Designing a minibinder for a bacterial DUF4411 family protein

Target sequence: MKYFLDSNTLIEAKNRYYGMKICPAYWQWLLLQNQAFSLASIEPVKDELTKGHDELADWAKDNSTFFQGISDEDTQTAFVRVATLVAQAQGMKTGAMEEFLRGADPWLIAKALTSGATVVTHEVRNLDAKRKFIIPNLCEQLNVPYMNTFELLHNLSALFVLPHPGETPPPSSATISGSSEYTSGSPS

Starting binder sequence: SRREAIEDAGEEYLRRYARIKREFEGSGDDEEAFRKLQRARRQFLRELRELVRRLDEDDDDDDRR

Folding the sequences together gives this model.
């Protein structure tokens, strides 16, 4: 896998950017990229999403192979490396370490370390963050690349289009078909 | 040193993790293995919290001369 998505990128996609009823193509695209071994998430993220009891929770349950396990020894070793870095940090708010290490984020960074992968997050770099640990700061200390969802879409050349009139509807749901004029390269 | 103490706690967790994995290798009792692995992780996080608290207190005391 080249990319690992954090919980918040999936939650924000469902709630704000790519609602499942408005843009089902985004969610189908995620599955296609996963099948091509381009991107995934992890089981701790799935666990967080399923607590929502909503459309995203159902999607996560229905697509369990999108979420990789963390029980392998390499991921555990990488998690200890992340936890050690977090524990060595000074000047953080009381409880920040425990809150961070209970969540999925340290496992996501660990998985990216073992895979040579990029973390996908909407958190923004802030070197003065003392109230909680944030993914960009830890990724930089560990030399793990990170980017947001919009950069991910560009890097993987995502293209979402409406069907043209006259095109056969997509296999999922019947919609307005694509244009017959769109079929360039056919006999004119 | 602070770094060494924290790293030693991490190495102890990894040894405990590996021991639990070997204990349940091929047992078919995946639920019990999962619970023990989760317990080991929670213990590691508690030990880490207490270690950091003590190390922070020692640093503060050294500065108060």
């Amino acid at each position: 896998m080249k990319y690992f998505l954090d919980s918040n990128t999936l939650i924000e996609a469902k709630n704000r950017y790519y609602g499942m009823k408005i843009c089902p193509a985004y969610w189908q695209w995620l599955l296609l990229q996963n099948q091509a071994f381009s991107l995934a998430s992890i089981e701790p993220v799935k666990d967080e999403l399923t607590k929502g009891h909503d459309e995203l929770a159902d999607w996560a349950k229905d697509n369990s192979t999108f979420f990789q396990g963390i029980s392998d020894e390499d991921t555990q070793t990488a998690f200890v490396r992340v936890a050690t870095l977090v524990a060595q940090a000074q000047g953080m708010k009381t409880g920040a370490m425990e809150e961070f290490l209970r969540g999925a984020d340290p496992w996501l960074i660990a998985k990216a370390l073992t895979s040579g992968a990029t973390v996908v997050t909407h958190e923004v770099r802030n070197l003065d963050a003392k109230r909680k640990f944030i993914i960009p700061n830890l990724c930089e200390q560990l030399n793990v690349p990170y980017m947001n969802t919009f950069e991910l879409l560009h890097n993987l050349s995502a293209l979402f289009v409406l069907p043209h009139p006259g095109e056969t509807p997509p296999p999922s749901s019947a919609t307005i078909s694509g244009s017959s004029e769109y079929t360039s390269g056919s006999p004119s | 040193s602070r770094r060494e103490a924290i790293e030693d706690a991490g190495e102890e967790y990894l040894r405990r993790y590996a021991r639990i994995k070997r204990e349940f290798e091929g047992s078919g009792d995946d639920e019990e293995a999962f619970r023990k692995l989760q317990r080991a992780r929670r213990q590691f996080l508690r030990e880490l919290r207490e270690l950091v608290r003590r190390l922070d207190e020692d640093d503060d005391d050294d500065d108060r001369r």

All structures here are predicted, and each verdict on binding is computed from them rather than measured.

Round 1. What does R3F/I6N, in the binder's first helix, do to the starting baseline?

Result: The modelled interaction gets much weaker. F3 still lies against target Q88, but N6 only grazes target T84, A87 and Q88, where isoleucine packed. A polar amide probably suits this patch poorly, though the two mutations are not tested apart.

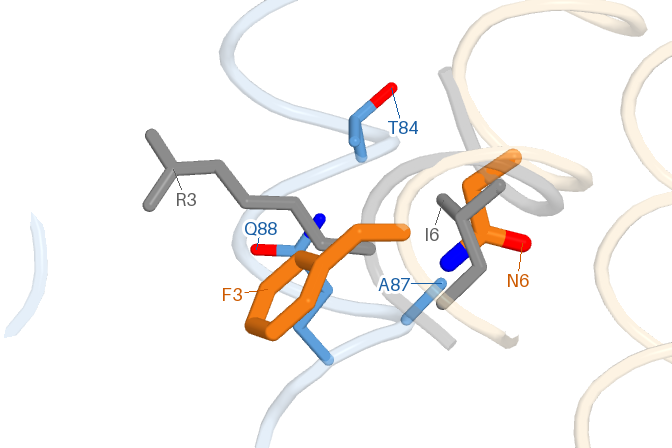
I6N and R3F beside target T84, A87 and Q88, with old side chains gray, new ones orange and target residues blue. Only one of the repeated predictions is pictured each time, with dashes for its possible hydrogen bonds; the text goes by what most predictions agree on, which may be fewer bonds.

Round 2. How does R2H/E7K/D59E, spanning both helices, compare with the baseline?

Result: The calculation has no real preference, so the baseline stays. H2 loses arginine's hydrogen bond to the target A87 backbone, while binder positions 7 and 59 remain marginal contacts.

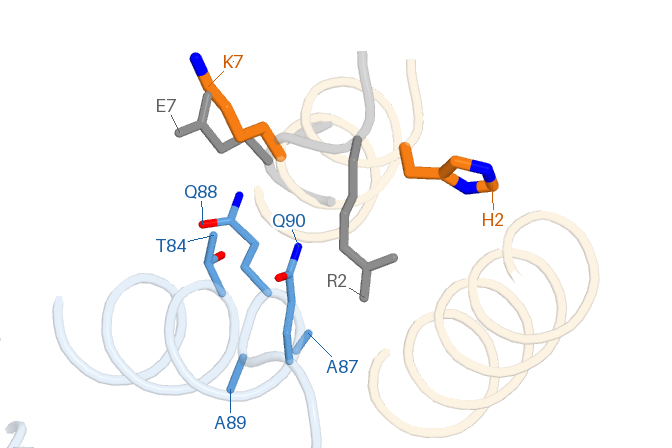
R2H and E7K near target T84, A87, Q88 and Q90.

Round 3. What follows from R2L/E7A in the first helix?

Result: Binding is about as likely as before, by the model, and the baseline is kept. Neither new residue holds a target contact, and binder I6 slips off target Q88. The R2 hydrogen bond again appears dispensable.

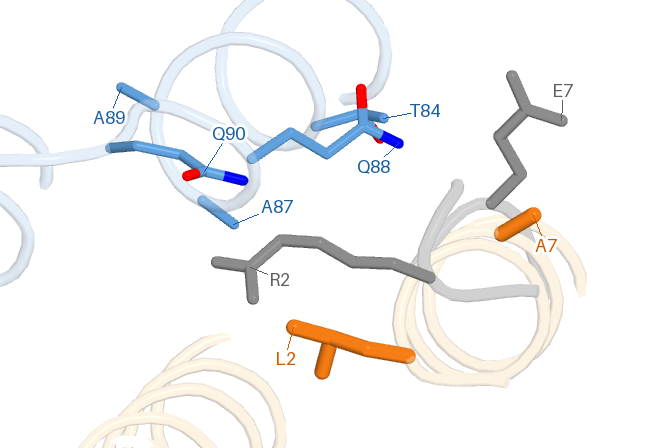
R2L and E7A near target T84, A87, Q88 and Q90.

Round 4. How does R3S/F44V/R49Q, mostly in the second helix, fare?

Result: It is strongly disfavored by the calculation. S3 gains a hydrogen bond to target Q88, but V44 loses the ring's packing on target F79, V80 and A83, and neutral Q49 loses the salt bridge to target E98. Valine is probably too short to reach that hydrophobic surface.

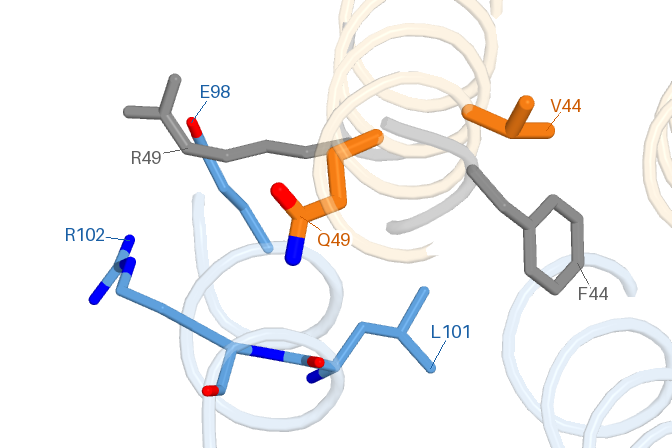
R49Q and F44V with target E98, L101 and R102, the old binder overlaid on the new pose.

Round 5. What happens with R3L/L14R in the first helix and L48I in the second?

Result: The design is far inferior by the score. L3 keeps contact with target Q88. R14 hydrogen-bonds to target T77 but leaves Q76, and I48 keeps target A87 but loses M97. Charge beside hydrophobic target V80, or the altered branching at binder position 48, may be responsible.

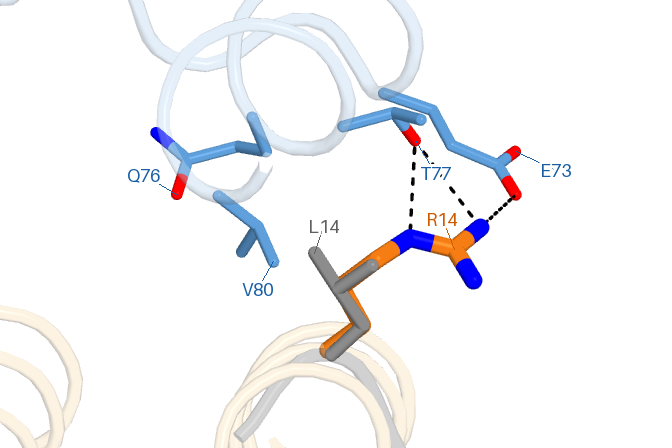
L14R with target E73, Q76, T77 and V80.

Round 6. What is the effect of Y17I/L48E, one mutation in each helix?

Result: The binder is much less likely to bind, by the model, and no reliable complex emerges to inspect. In the baseline, Y17 hydrogen-bonds to the target S71 backbone and L48 rests on target A87 and M97. Placing a carboxylate against those nonpolar residues is plausibly costly.

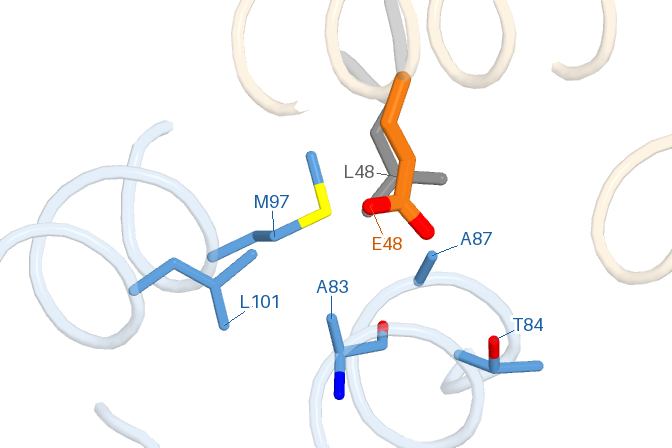
L48E with target A83, T84, A87, M97 and L101.

Round 7. How does F44Y/R49F in the second helix compare?

Result: The modelled interaction gets stronger, and both mutations enter the baseline. Y44 preserves the packing on target F79, V80 and A83. F49 trades the salt bridge with target E98 for packing across M97, E98 and L101. Broader nonpolar coverage may help, but neither mutation is isolated.

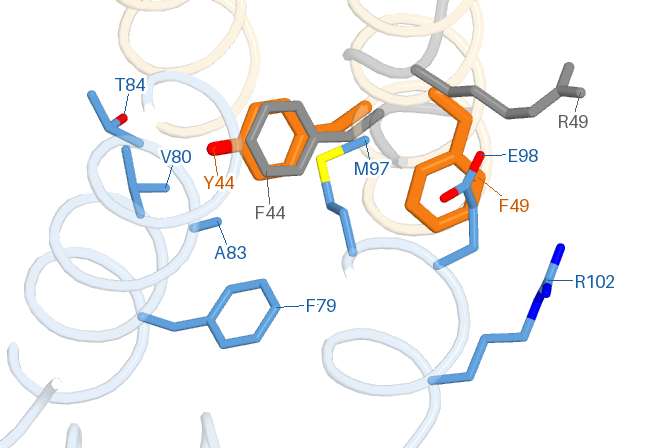
F44Y and R49F with target F79, V80, A83, M97 and E98.

Round 8. What does I6V/Y13T/L14N do along the first helix?

Result: The calculation disfavors it heavily. V6 retains isoleucine's partners, but T13 loses the hydrogen bond to target Q76 and barely reaches V80, while N14 keeps only V80, leaving Q76 and T77. Smaller, polar side chains probably cover this target helix too thinly.

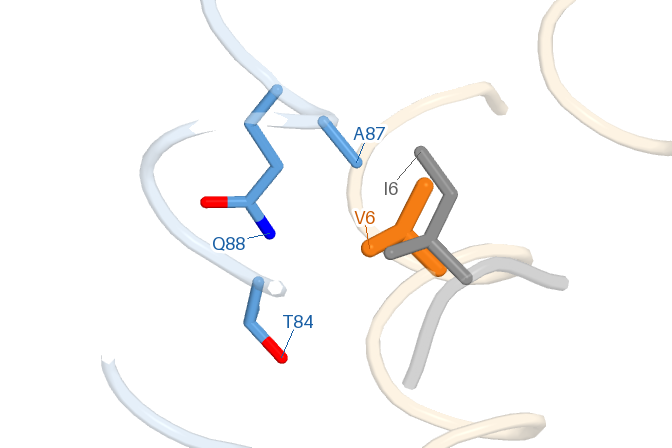
I6V with target T84, A87 and Q88.

Round 9. What comes of L14Y/Y17S in the first helix?

Result: The predicted interaction gets much weaker. Y14 packs on target T77 and V80 but not Q76, and S17 gives up tyrosine's contacts with target S71, E73 and Q76. Binder Y13 also loses its hydrogen bond to target Q76, so the larger ring at 14 may unsettle its neighbors.

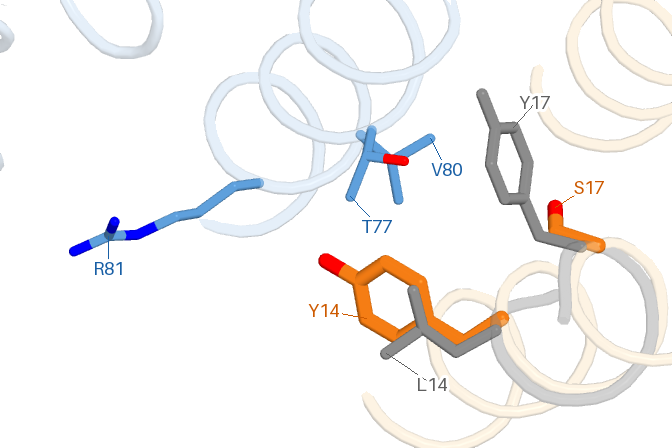
L14Y and Y17S with target T77, V80 and R81, the old binder overlaid on the new pose.

Round 10. How does Y17R/K21H in the first helix, with Y44F in the second, fare?

Result: It is about level by the score and is not adopted. R17 keeps the hydrogen bond to the target S71 backbone and forms a salt bridge with E73. H21 hydrogen-bonds to target E73, which lysine only brushed. F44 keeps the same partners, suggesting the ring matters more than the hydroxyl.

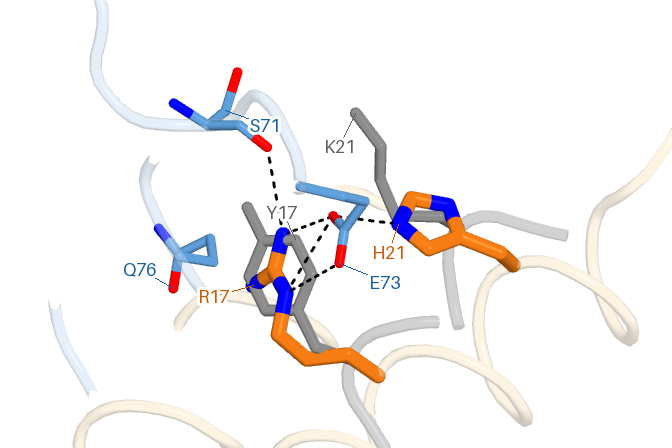
Y17R and K21H with target S71, E73 and Q76.

Round 11. What do the charge reversals R3E/D61R, near the binder's two ends, do?

Result: The modelled interaction is essentially unchanged, as is the baseline. Binder position 3 only skims target Q88 with either charge, and position 61 has no lasting contact.

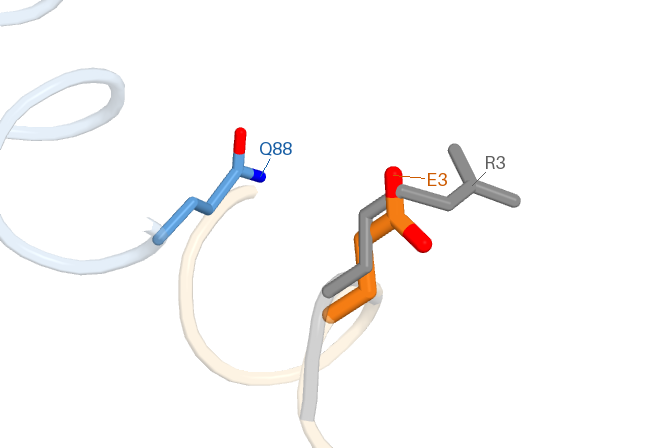
R3E beside target Q88.

Round 12. What about Y17D/D59E, one mutation per helix?

Result: The calculation rates it about equal, so the baseline stands. D17 loses target S71 and E73 and scarcely meets Q76, while binder position 59 stays off the target. Y17 thus seems replaceable, which points toward L48E and L14Y in rounds 6 and 9.

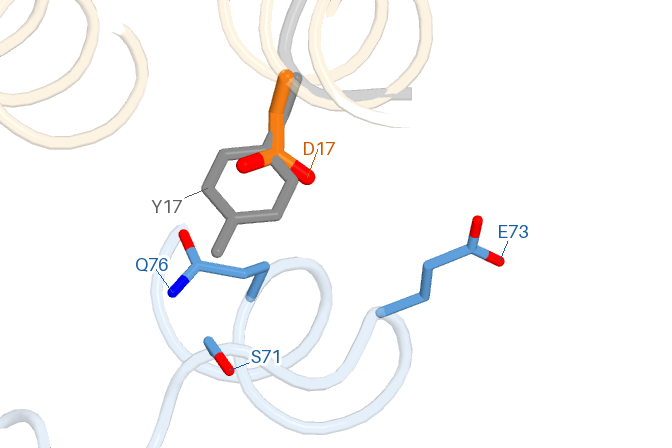
Y17D with target S71, E73 and Q76.

Round 13. How does Y13H/Y17N in the first helix, with R41V in the second, compare?

Result: It is about as likely to bind, by the model, and is not carried forward. H13 and N17 lose the tyrosines' hydrogen bonds, while V41 packs on target W107 as arginine did. New contacts, binder K21 with target E73 and binder F34 with target S71, may compensate.

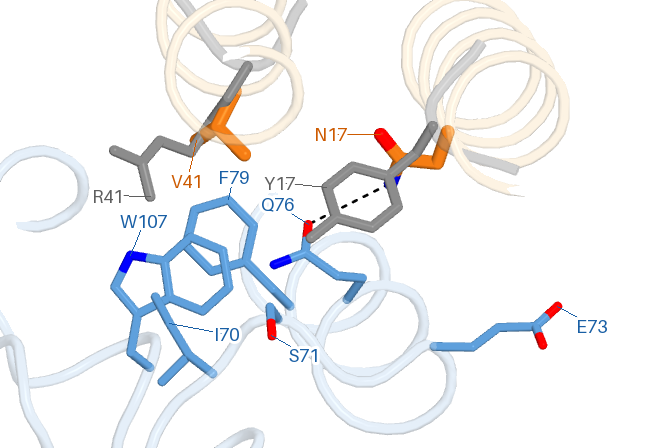
Y17N and R41V with target S71, E73, Q76, F79 and W107.

Round 14. What does F49V/D61R do in the second helix?

Result: The score shows little difference, and the baseline holds. V49 keeps target M97 and E98 but loses L101, and R61 stays clear of the target. A smaller nonpolar residue appears sufficient at binder position 49.

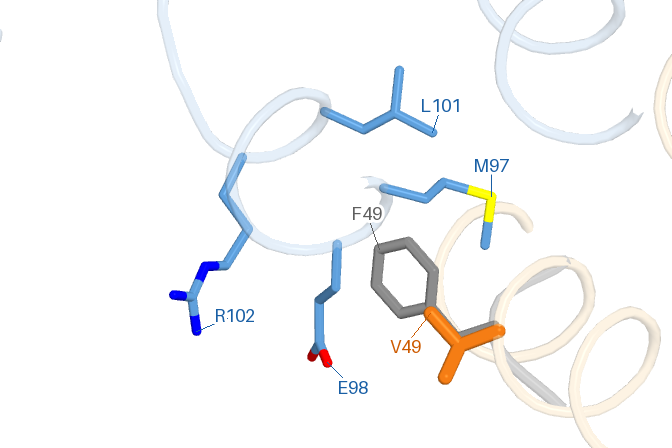
F49V with target M97, E98, L101 and R102.

Round 15. What follows from L14F in the first helix and R41M/Y44F in the second?

Result: The design is inferior by the score. F14 loses target Q76, and M41 adds target F79 to W107 while F44 loses F79. Binder Y17 and L45 also shed contacts. Since round 10 tolerates Y44F, the bulkier F14 or M41 is the likelier cause.

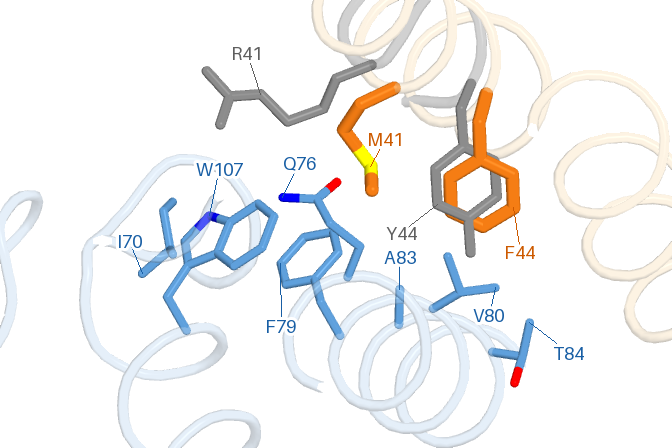
Y44F and R41M with target F79, V80, A83 and W107.

Round 16. How does A33F/L37I/R41V, along the second helix, fare?

Result: It is favored by the calculation, and all three mutations join the baseline. F33 reaches the target loop at S71, which alanine did not; I37 newly brushes target S71 and Q76; V41 stays on target W107. Binder Y17 adds a hydrogen bond to the target E73 backbone, and binder K21 a salt bridge to its side chain. Extending the interface may explain the gain, though the credit cannot be divided.

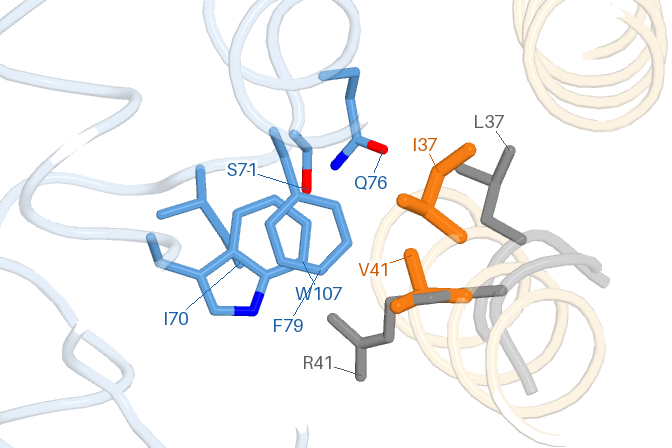
R41V and L37I with target S71, Q76, F79 and W107.

Round 17. What is the effect of Y17Q/F49Y, one mutation in each helix?

Result: The modelled interaction gets weaker, so the baseline remains. Q17 keeps target Q76 but loses the backbone hydrogen bonds to S71 and E73. Y49 packs on target M97, E98 and L101 but misses R102, which F49 reached. Either Y17 matters more in this baseline or the added hydroxyl at 49 fits poorly.

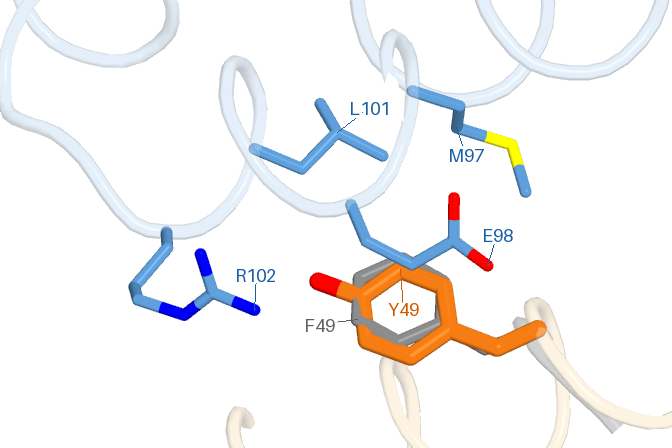
F49Y with target M97, E98, L101 and R102.

The best design overall comes from round 16 and carries A33F/L37I/R41V/F44Y/R49F. Its interface is confidently predicted, and it is more likely to bind than the start, by the model.

Final binder sequence: SRREAIEDAGEEYLRRYARIKREFEGSGDDEEFFRKIQRAVRQYLRELFELVRRLDEDDDDDDRR

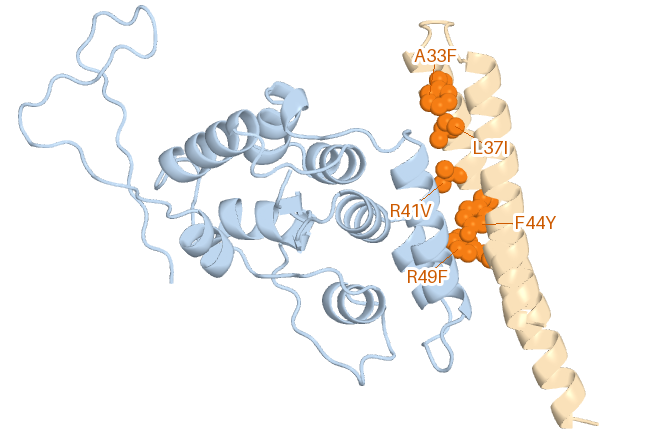
The final complex, with the target pale blue, the binder pale orange and side chains that differ from the start as orange spheres.

For this target, the predictions favor a largely nonpolar binder face: I6 against target T84, A87 and Q88, L14 against T77 and V80, an aromatic ring at 44 over F79, V80 and A83, and L48 against A87. They also favor phenylalanine or valine at binder position 49, over target M97 and E98, and the F33/I37/V41 combination toward target S71 and W107. Binder Y13, Y17 and K21 supply polar contacts to target Q76, S71 and E73, though each can be replaced in some settings. Binder positions 2, 3, 7, 59 and 61 appear permissive.

The predictions argue against polar residues at binder positions 6 and 48, a small side chain at 44, and polar, charged or aromatic replacements for L14. Each warning is an inference from mutations made in combination.